# A nanobody against a small peptidoglycan-associated lipoprotein

A tyrosine on a target helix sits among the nanobody's framework, CDR1 and CDR3 side chains, offering both a ring and a hydrogen-bonding group. It belongs to the small peptidoglycan-associated lipoprotein from Bacillaceae. Every structure and every effect on binding here is computed, not measured.

Target sequence: MKSLSFVFVATFLFLTASCNPVNDSDQLELNKDIKQVVFFSDDENYKQEASYYDAIIELKKEYPAEFDKIVVISAANANRYYDLFKVKQFPAILVVHQDQVLANVNGNVTKDQIIEPLSAVLNNE

Starting nanobody: QLQLVESGGGLVQAGGSMRLSCAASRNTDDWMMGWHRQAPGKQRELVAKIFDGFELYADSVKGRFTISRDNTKNTVYLQMNSLKVEDTAVYYCAALDPSDKTLYWGQGTQVTVSS

Computed backbone of the complex, before any changes:
């Protein structure tokens, strides 16, 4: 019963507001056996993010498994993950494998400036 | 050339639930869709957004609000549970066309949470 409920949203702070013990559903879970895409979303600048969404649409056609499991983190929370990812500029999209950052594209970029480096590391299996 | 029409707002008692809808005038399957809100005297802030199956929530609503979409109806929803007086705001639907970077806004729907 409670494990079936975990397909939905969980809250970090409200263990006492709900009937569940909390698994922190926004806890970062990386599968070290595969390359994983991590996207740091910058909520305050949709125009810079548009190129990232456009790139994700295109890349998912070639790498559906990696993009079906995309990890999305708010830039406002990125300091929690700085030791893992070393990201200082947002938005940002990374490819990570075995705790190594294989690609990092950040800031105000075009679609092709995202696709080219990500494709290079995703093709290299 | 996109119209967004929000509905479902109104008055609700604290602790209650409400579901907002945003109907788009054409296909937005590949678009980022989102909900923002603006309380009196405050800046508009992100509540939730959805793109290609991933969702992002403001910390203040995480665990209480759920964004979802039904692409067969060109509609995005915001299910709001455990509402608080602080959730009182005008709620706006947003849609971002990633190909030309155009950001569209709806007209807004008022949500009022009474204690």
């Amino acid at each position: 019963m409670k494990s079936l409920s975990f397909v939905f949203v969980a809250t970090f702070l409200f263990l006492t507001a709900s009937c569940n013990p909390v698994n922190d559903s926004d806890q970062l879970e990386l599968n070290k056996d595969i390359k994983q895409v991590v996207f740091f979303s910058d909520d305050e600048n949709y125009k810079q993010e548009a190129s990232y969404y456009d790139a994700i649409i295109e890349l998912k056609k070639e790498y559906p498994a990696e993009f079906d499991k995309i990890v999305v983190i708010s830039a406002a929370n990125a300091n929690r993950y700085y030791d893992l990812f070393k990201v200082k500029q947002f938005p940002a999209i990374l490819v990570v494998h075995q705790d190594q950052v294989l690609a990092n594209v950040n800031g105000n970029v075009t679609k092709d400036q995202i696709i080219e480096p990500l494709s290079a590391v995703l093709n290299n299996e | 050339q996109l119209q967004l029409v929000e509905s479902g707002g109104g008055l609700v008692q604290a602790g209650g639930s409400m579901r907002l809808s945003c109907a788009a005038s054409r296909n937005t399957d590949d678009w980022m869709m989102g909900w923002h809100r603006q309380a009196p005297g405050k800046q508009r802030e992100l509540v939730a957004k959805i793109f290609d199956g991933f969702e992002l929530y403001a910390d203040s609503v995480k665990g209480r609000f759920t964004i979802s979409r039904d692409n067969t109806k060109n509609t995005v929803y915001l299910q709001m549970n455990s509402l608080k007086v602080e959730d009182t705001a005008v709620y706006y639907c947003a849609a971002l066309d990633p190909s030309d970077k155009t950001l569209y806004w709806g007209q807004g729907t008022q949500v009022t949470v009474s204690s």

Numbering runs sequentially along each chain, not by an antibody scheme. That tyrosine is target Tyr46. Nearby, target Ala50, Tyr53, Ile56 and Ile57 form a largely nonpolar helical face, flanked by Lys47 and Lys60. All edits are to the binder.

## CDR2 aromatics and the helical face

F51M+F54D replaces binder Phe51, which rests on target Tyr53, Ile56 and Ile57, and Phe54, which meets target Phe39, Tyr53, Ile70 and Val72. Honestly, the mutant looks like a large step backward in predicted binding. No reliable pose emerges. Removing both rings and bringing a charge to a nonpolar patch plausibly costs too much.

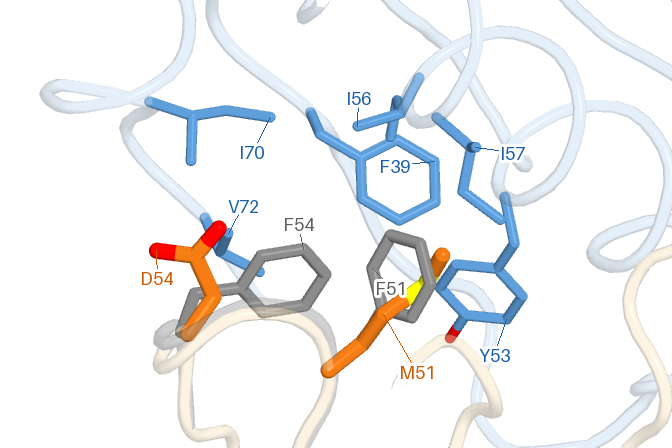
F51M+F54D laid onto the earlier pose, with old side chains gray, new ones orange, and target residues including Phe39, Tyr53 and Ile70 blue. Each close-up shows one of several predicted models, with close polar atoms joined by dashes; only those that persist from model to model count as bonds in the text.

F54Y adds a hydroxyl to the ring lying on that same patch. Taken on its own, it appears binding-neutral in the model and is not kept. Tyr54 touches target Ile56 and Ile70 and hydrogen-bonds to the backbone of Phe67, perhaps offsetting the packing it gives up.

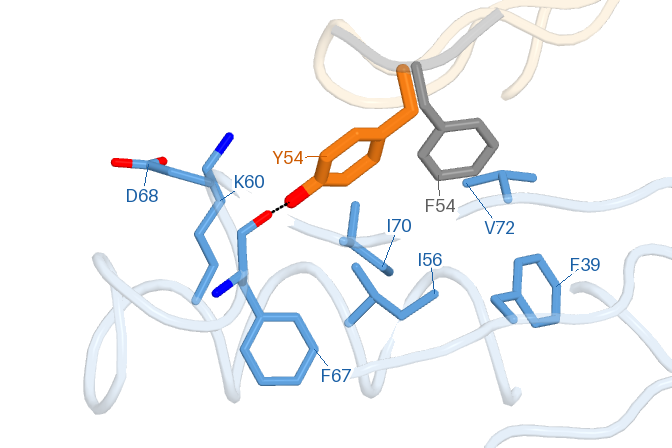
F54Y among target residues including Ile56, Phe67 and Ile70.

D30Y+L96F changes binder Asp30 in CDR1, against target Ile57, and Leu96 in CDR3, against target Tyr46, Ala50 and Tyr53. The annotation reads: probably a better binder by prediction, and the new running best. Tyr30 stays on Ile57, while Phe96 keeps leucine's partners and adds target Lys47. Binder Leu46 gains a backbone hydrogen bond to target Glu44. The rings may cover the helix more fully, though neither edit is isolated.

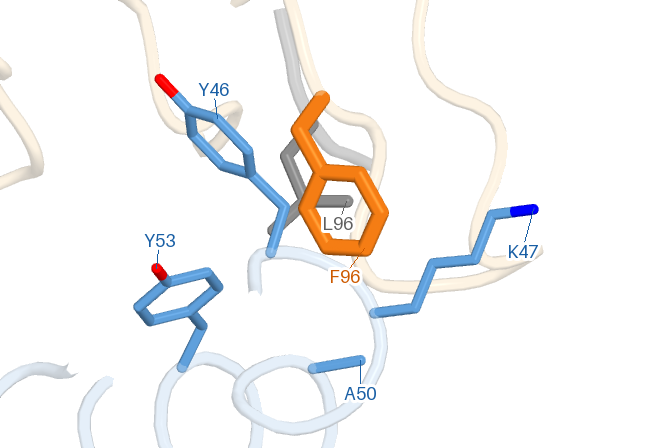
L96F with target Tyr46, Lys47, Ala50 and Tyr53.

F54I+K101E alters binder Phe54, now on target Phe39, Ile70 and Val72, and CDR3 Lys101, on target Ala50. Here's my read: probably a loss in predicted affinity. Glu101 forms a salt bridge with target Lys47, but the pose shifts and Ile54 only grazes target Ile57 and Lys60. Binder Tyr30 leaves Ile57, and binder Asp52 loses its salt bridge to Lys60. These losses may outweigh the new charge pair.

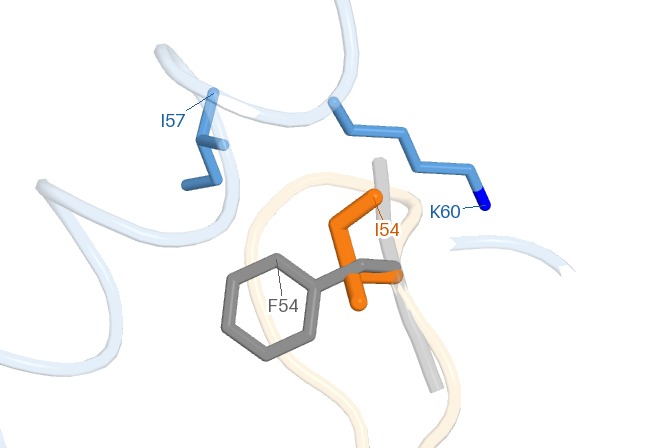
F54I near target Ile57 and Lys60, with the old binder laid onto the new pose.

## CDR3's edge and the loops around target Ile57

D100R reverses the charge of binder Asp100, a CDR3 residue with no lasting target contact. Judged against the running best, it confers essentially no change in predicted binding and is set aside. Arg100 finds no steady partner either, which probably explains the indifference.

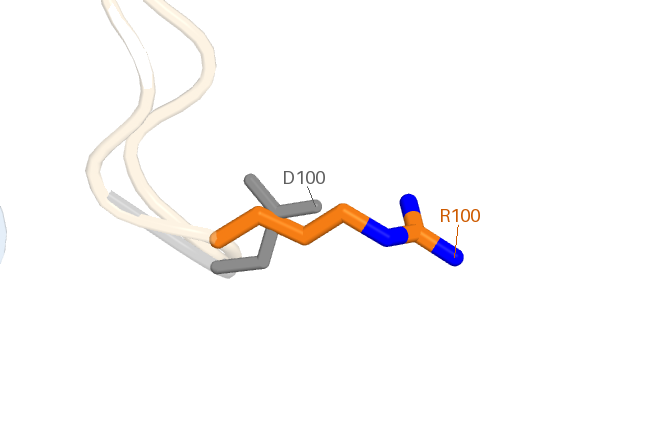
D100R, with no target residue close enough to draw.

F51L trims binder Phe51 where it meets target Tyr53, Ile56 and Ile57. The predicted effect on the binder's hold: tighter, so the edit carries forward. Leu51 keeps the same partners, and binder Pro98 picks up target Asp54. A smaller nonpolar side chain may let the loops settle more comfortably against the helix.

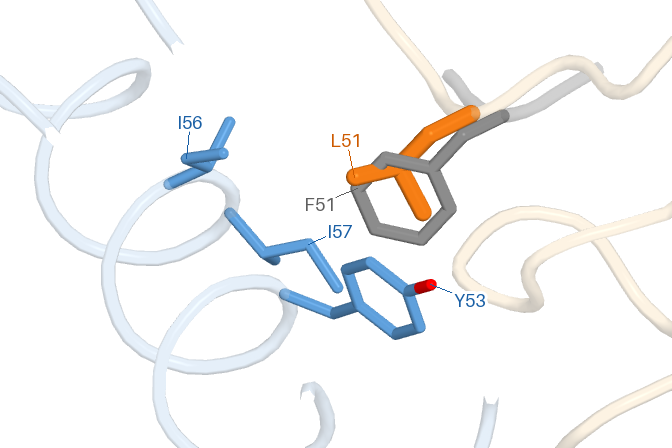
F51L against target Tyr53, Ile56 and Ile57.

Y30W+G34Q enlarges two CDR1 residues: Tyr30, on target Ile57, and Gly34, which just brushes target Tyr46. Honestly, this mutant looks like a major setback for modelled binding. Trp30 retains Ile57, but Gln34 has no stable contact, and binder Met32 and His36 both lose Tyr46, including the His36 hydrogen bond. Glutamine may crowd the space around that tyrosine, though tryptophan could contribute.

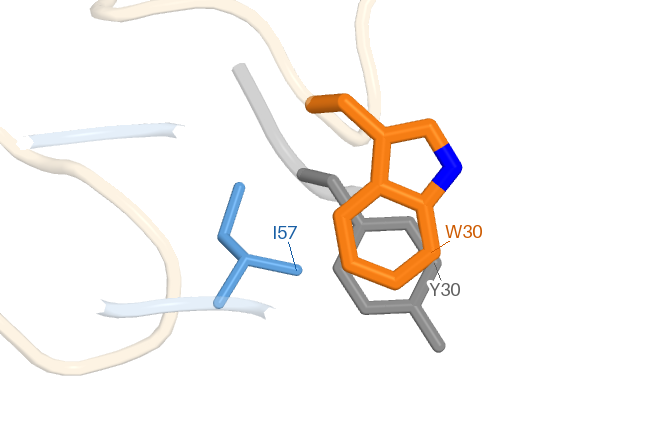
Y30W beside target Ile57.

F54I+K101E comes up again, now with Leu51 present. Beforehand, binder Phe54 touches target Phe39, Ile56, Ile70 and Val72, and Lys101 touches target Ala50. Taken as a pair, the edits appear to favor binding in the model, and both join the running best. Ile54 rests on Ile70, Glu101 lies against target Lys47 and Ala50, and binder Asp52 gains a backbone hydrogen bond to target Lys60. Only F51L separates this variant from the earlier attempt, suggesting that position 51 affects what its neighbors can accommodate.

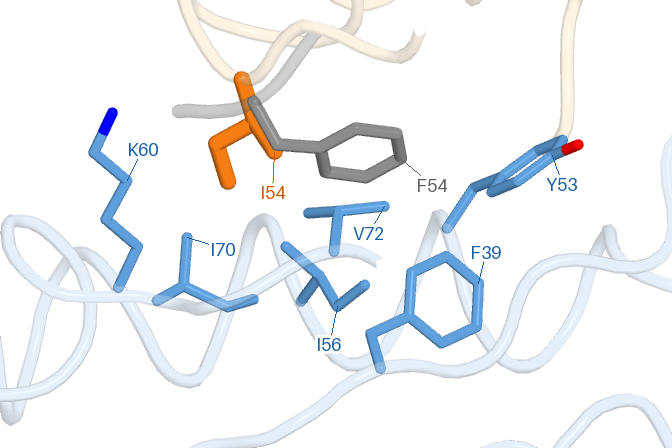
F54I with target residues including Phe39, Ile56, Ile70 and Val72.

## The charged borders

E55I+E101R changes CDR2 Glu55, in faint contact with target Val72, and binder Glu101, on target Lys47 and Ala50. The annotation: probably neutral for predicted binding, and not retained. Ile55 still only skims Val72, while Arg101 keeps Ala50 and loses Lys47. The charge at 101 therefore seems not to be decisive.

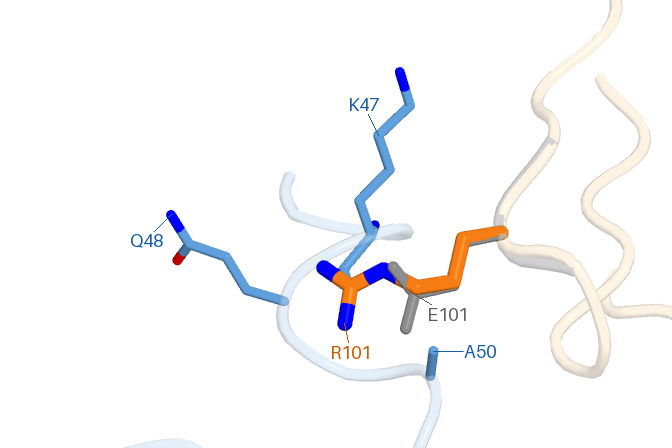
E101R near target Lys47, Gln48 and Ala50.

D52L+G53D moves an acid one step along CDR2. Binder Asp52 holds target Lys60 through a salt bridge and a backbone hydrogen bond, while Gly53 has no regular partner. My read: probably a gain in computed affinity, and both edits stay. Leu52 lies against target Ile57 and Lys60, and binder Asp53 takes over the salt bridge. Adding nonpolar contact while preserving the charge pair apparently outweighs Asp53's closeness to target Asp68 and a lost bridge between binder Asp59 and target Arg80.

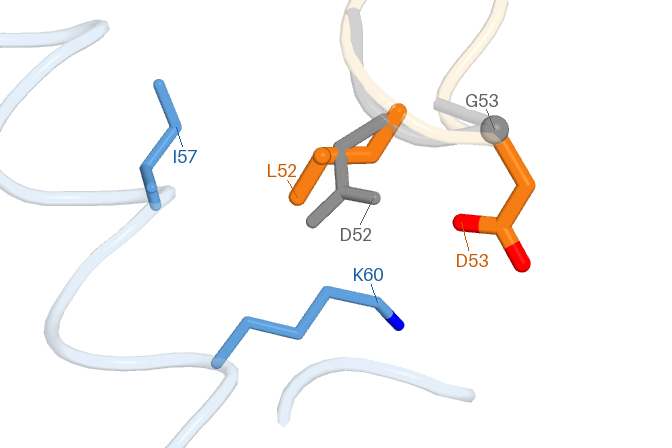
D52L+G53D with target Ile57 and Lys60.

## Around target Tyr46 and Tyr53

W31Y+M32V edits CDR1 at Trp31, which makes no consistent contact, and Met32, which touches target Tyr46 and Tyr53. Judged against the running best, the pair leaves predicted binding about level and is dropped. Tyr31 remains unengaged and Val32 reaches both tyrosines, so a shorter nonpolar group seems sufficient.

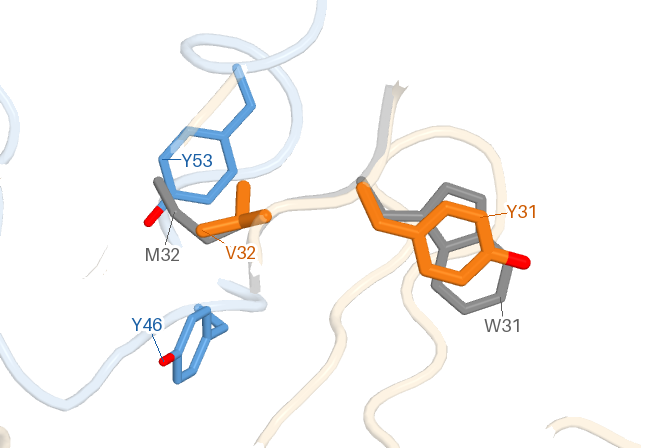
W31Y+M32V with target Tyr46 and Tyr53.

A94T+P98F changes CDR3 Ala94, against target Tyr46, and Pro98, against target Ala50, Tyr53 and Asp54. Expected effect on the binder's hold: much looser. Thr94 makes no steady contact, and Phe98 trades Asp54 for target Ile57. Binder Met32 loses Tyr46, while binder Leu46 and Lys49 lose hydrogen bonds to target Glu44 and Asp42, respectively. Added bulk or the loss of proline's rigidity may unseat the loop.

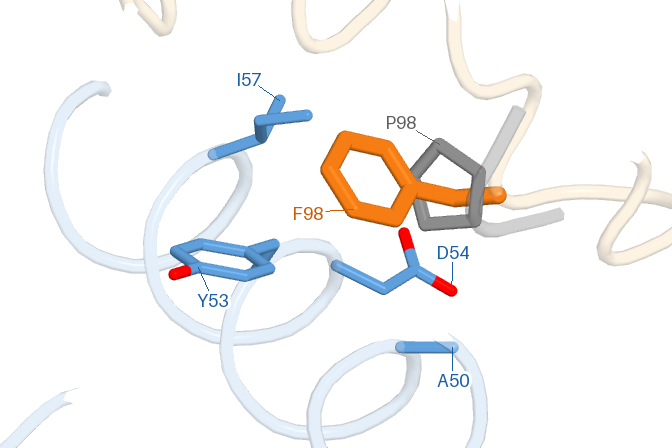
P98F with target Ala50, Tyr53, Asp54 and Ile57.

E55M+F96K replaces binder Glu55, at the fringe of target Val72, and Phe96, nestled among target Tyr46, Lys47, Ala50 and Tyr53. Honestly, the mutant looks far worse in the prediction. It yields no dependable pose to inspect. Lysine in a mostly nonpolar site is the likelier cause, although the pair cannot establish that.

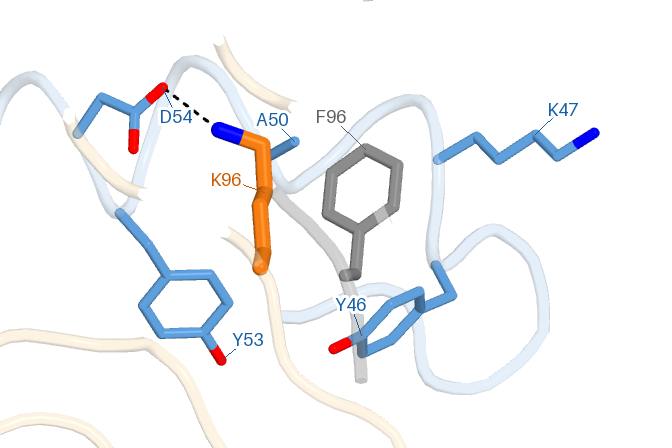
F96K with target residues including Tyr46, Ala50 and Tyr53.

F96R changes only that binder phenylalanine, between target Tyr46 and Tyr53. Taken on its own, it appears to disfavor predicted binding strongly. The complex cannot be placed with confidence. Here position 96 is isolated, and the likely cost is burying a charge where a ring used to fit.

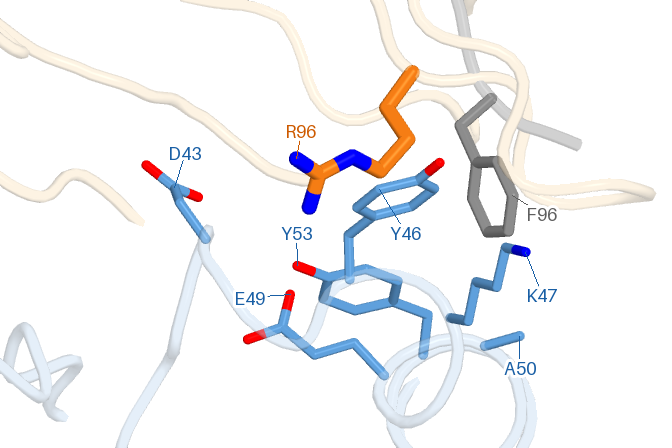
F96R with target residues including Tyr46, Glu49 and Tyr53.

G34S+E101L alters binder Gly34, scarcely touching target Tyr46, and Glu101, against target Lys47 and Ala50. The annotation: probably a worse binder, as computed. Ser34 hydrogen-bonds to Tyr46 and Leu101 keeps only Lys47. Binder His36 loses its packing against Tyr46, and the hydrogen bonds to target Glu44 and Asp42 disappear. Even a small side chain at 34 may displace its neighbors, though leucine's share is unknown.

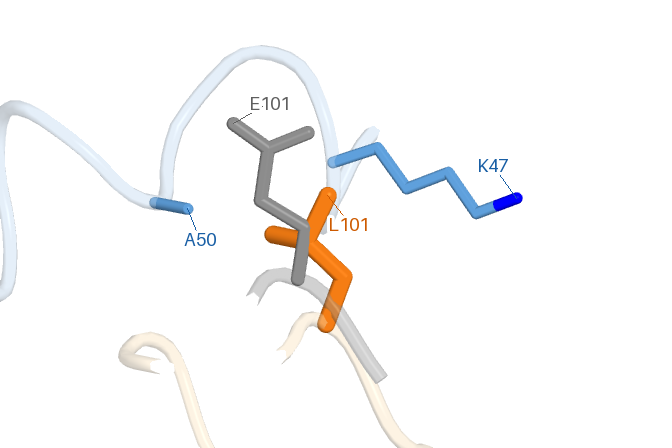
E101L beside target Lys47 and Ala50.

L51V+F96E shortens binder Leu51, on target Tyr53, Ile56 and Ile57, and replaces Phe96, on target Tyr46, Lys47, Ala50 and Tyr53. Here's my read: probably a large loss in predicted affinity. No trustworthy pose results. An acid at 96 seems as unsuitable as a base, but valine may add to the damage.

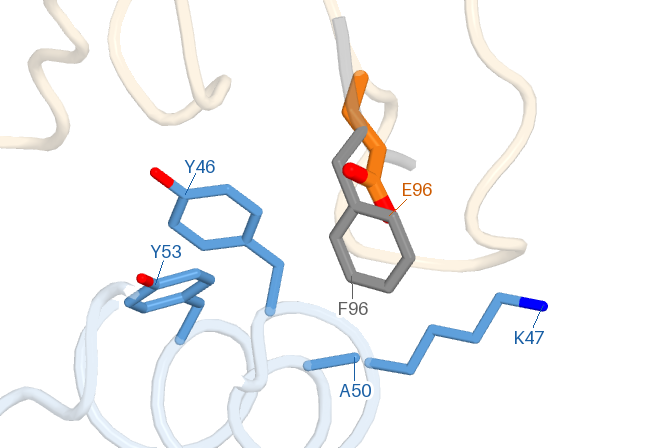
F96E with target Tyr46, Lys47, Ala50 and Tyr53.

F96W+P98Y enlarges binder Phe96 in that same site and Pro98, which lies on target Ala50, Tyr53 and Asp54. Judged against the running best, the pair confers sharply diminished binding in the model. Trp96 keeps phenylalanine's partners, but Tyr98 retains only Asp54, and binder Glu101 loses Ala50. This points toward the proline replacement without clearing tryptophan.

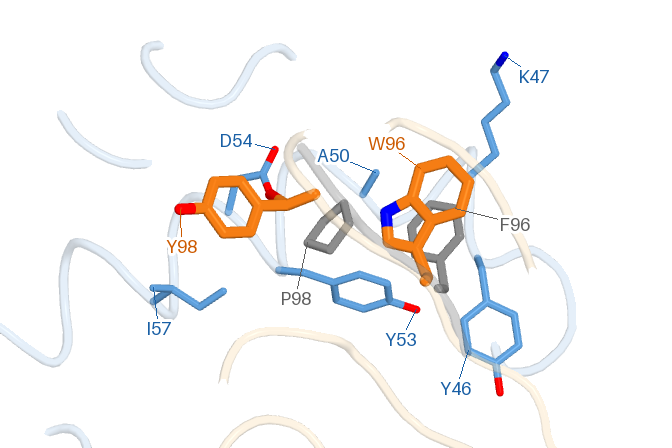
F96W+P98Y with target residues including Tyr46, Ala50, Tyr53 and Asp54.

Y30I+K49L changes binder Tyr30, on target Ile57, and CDR2 Lys49, which pairs with target Glu49 and hydrogen-bonds to target Ser41, Tyr53 and the Asp42 backbone. Predicted effect on the binder's hold: far looser. The model settles on no convincing pose. Leucine cannot supply lysine's polar network, a likely explanation even though position 30 changes too.

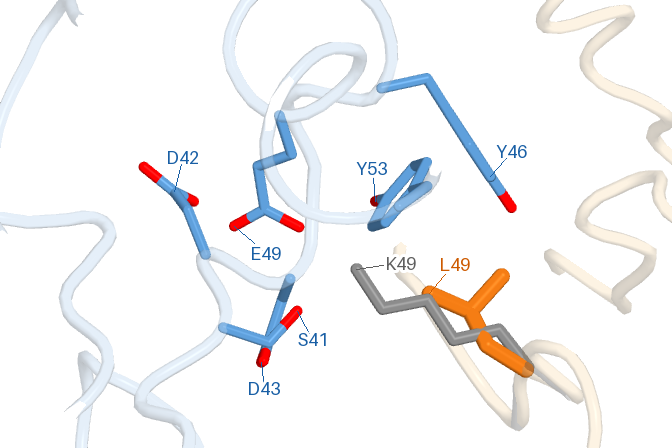
K49L laid onto the earlier pose, with target residues including Ser41, Asp42, Glu49 and Tyr53.

## The whole interface

The overall best carries D30Y+F51L+D52L+G53D+F54I+L96F+K101E. It is predicted to bind far better than the start, with a confidently modelled interface.

Final nanobody: QLQLVESGGGLVQAGGSMRLSCAASRNTDYWMMGWHRQAPGKQRELVAKILLDIELYADSVKGRFTISRDNTKNTVYLQMNSLKVEDTAVYYCAAFDPSDETLYWGQGTQVTVSS

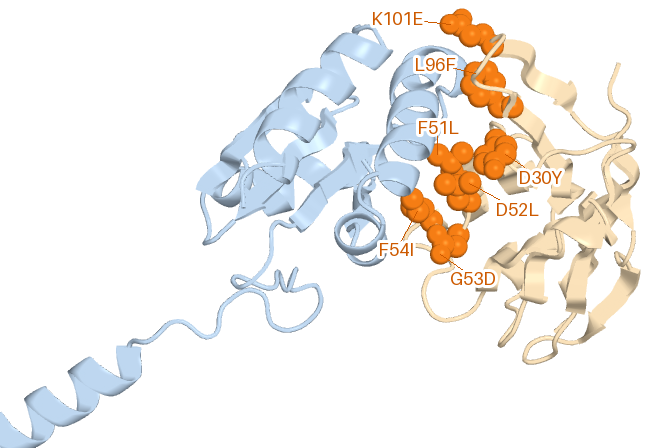
The final complex, with the target pale blue, the binder pale orange, and side chains that differ from the start as orange spheres.

The predictions favor nonpolar coverage of the target's helical face: binder Phe96 between target Tyr46 and Tyr53, leucine at 51 against target Tyr53, Ile56 and Ile57, and binder Tyr30 and Leu52 on Ile57. Binder Ile54, together with Glu101, is favored only once Leu51 is present.

They also favor keeping specific polar partners: binder Lys49 at target Glu49, binder His36 at target Tyr46, and a CDR2 acid at target Lys60. Binder positions 31, 55 and 100 seem tolerant, and 32 appears to accept a smaller nonpolar residue. The clearest thing to avoid is a charge at 96. On the less direct evidence of paired edits, the predictions also favor leaving binder Gly34 and Ala94 small, keeping Pro98 over an aromatic, and preserving the charged tip of Lys49.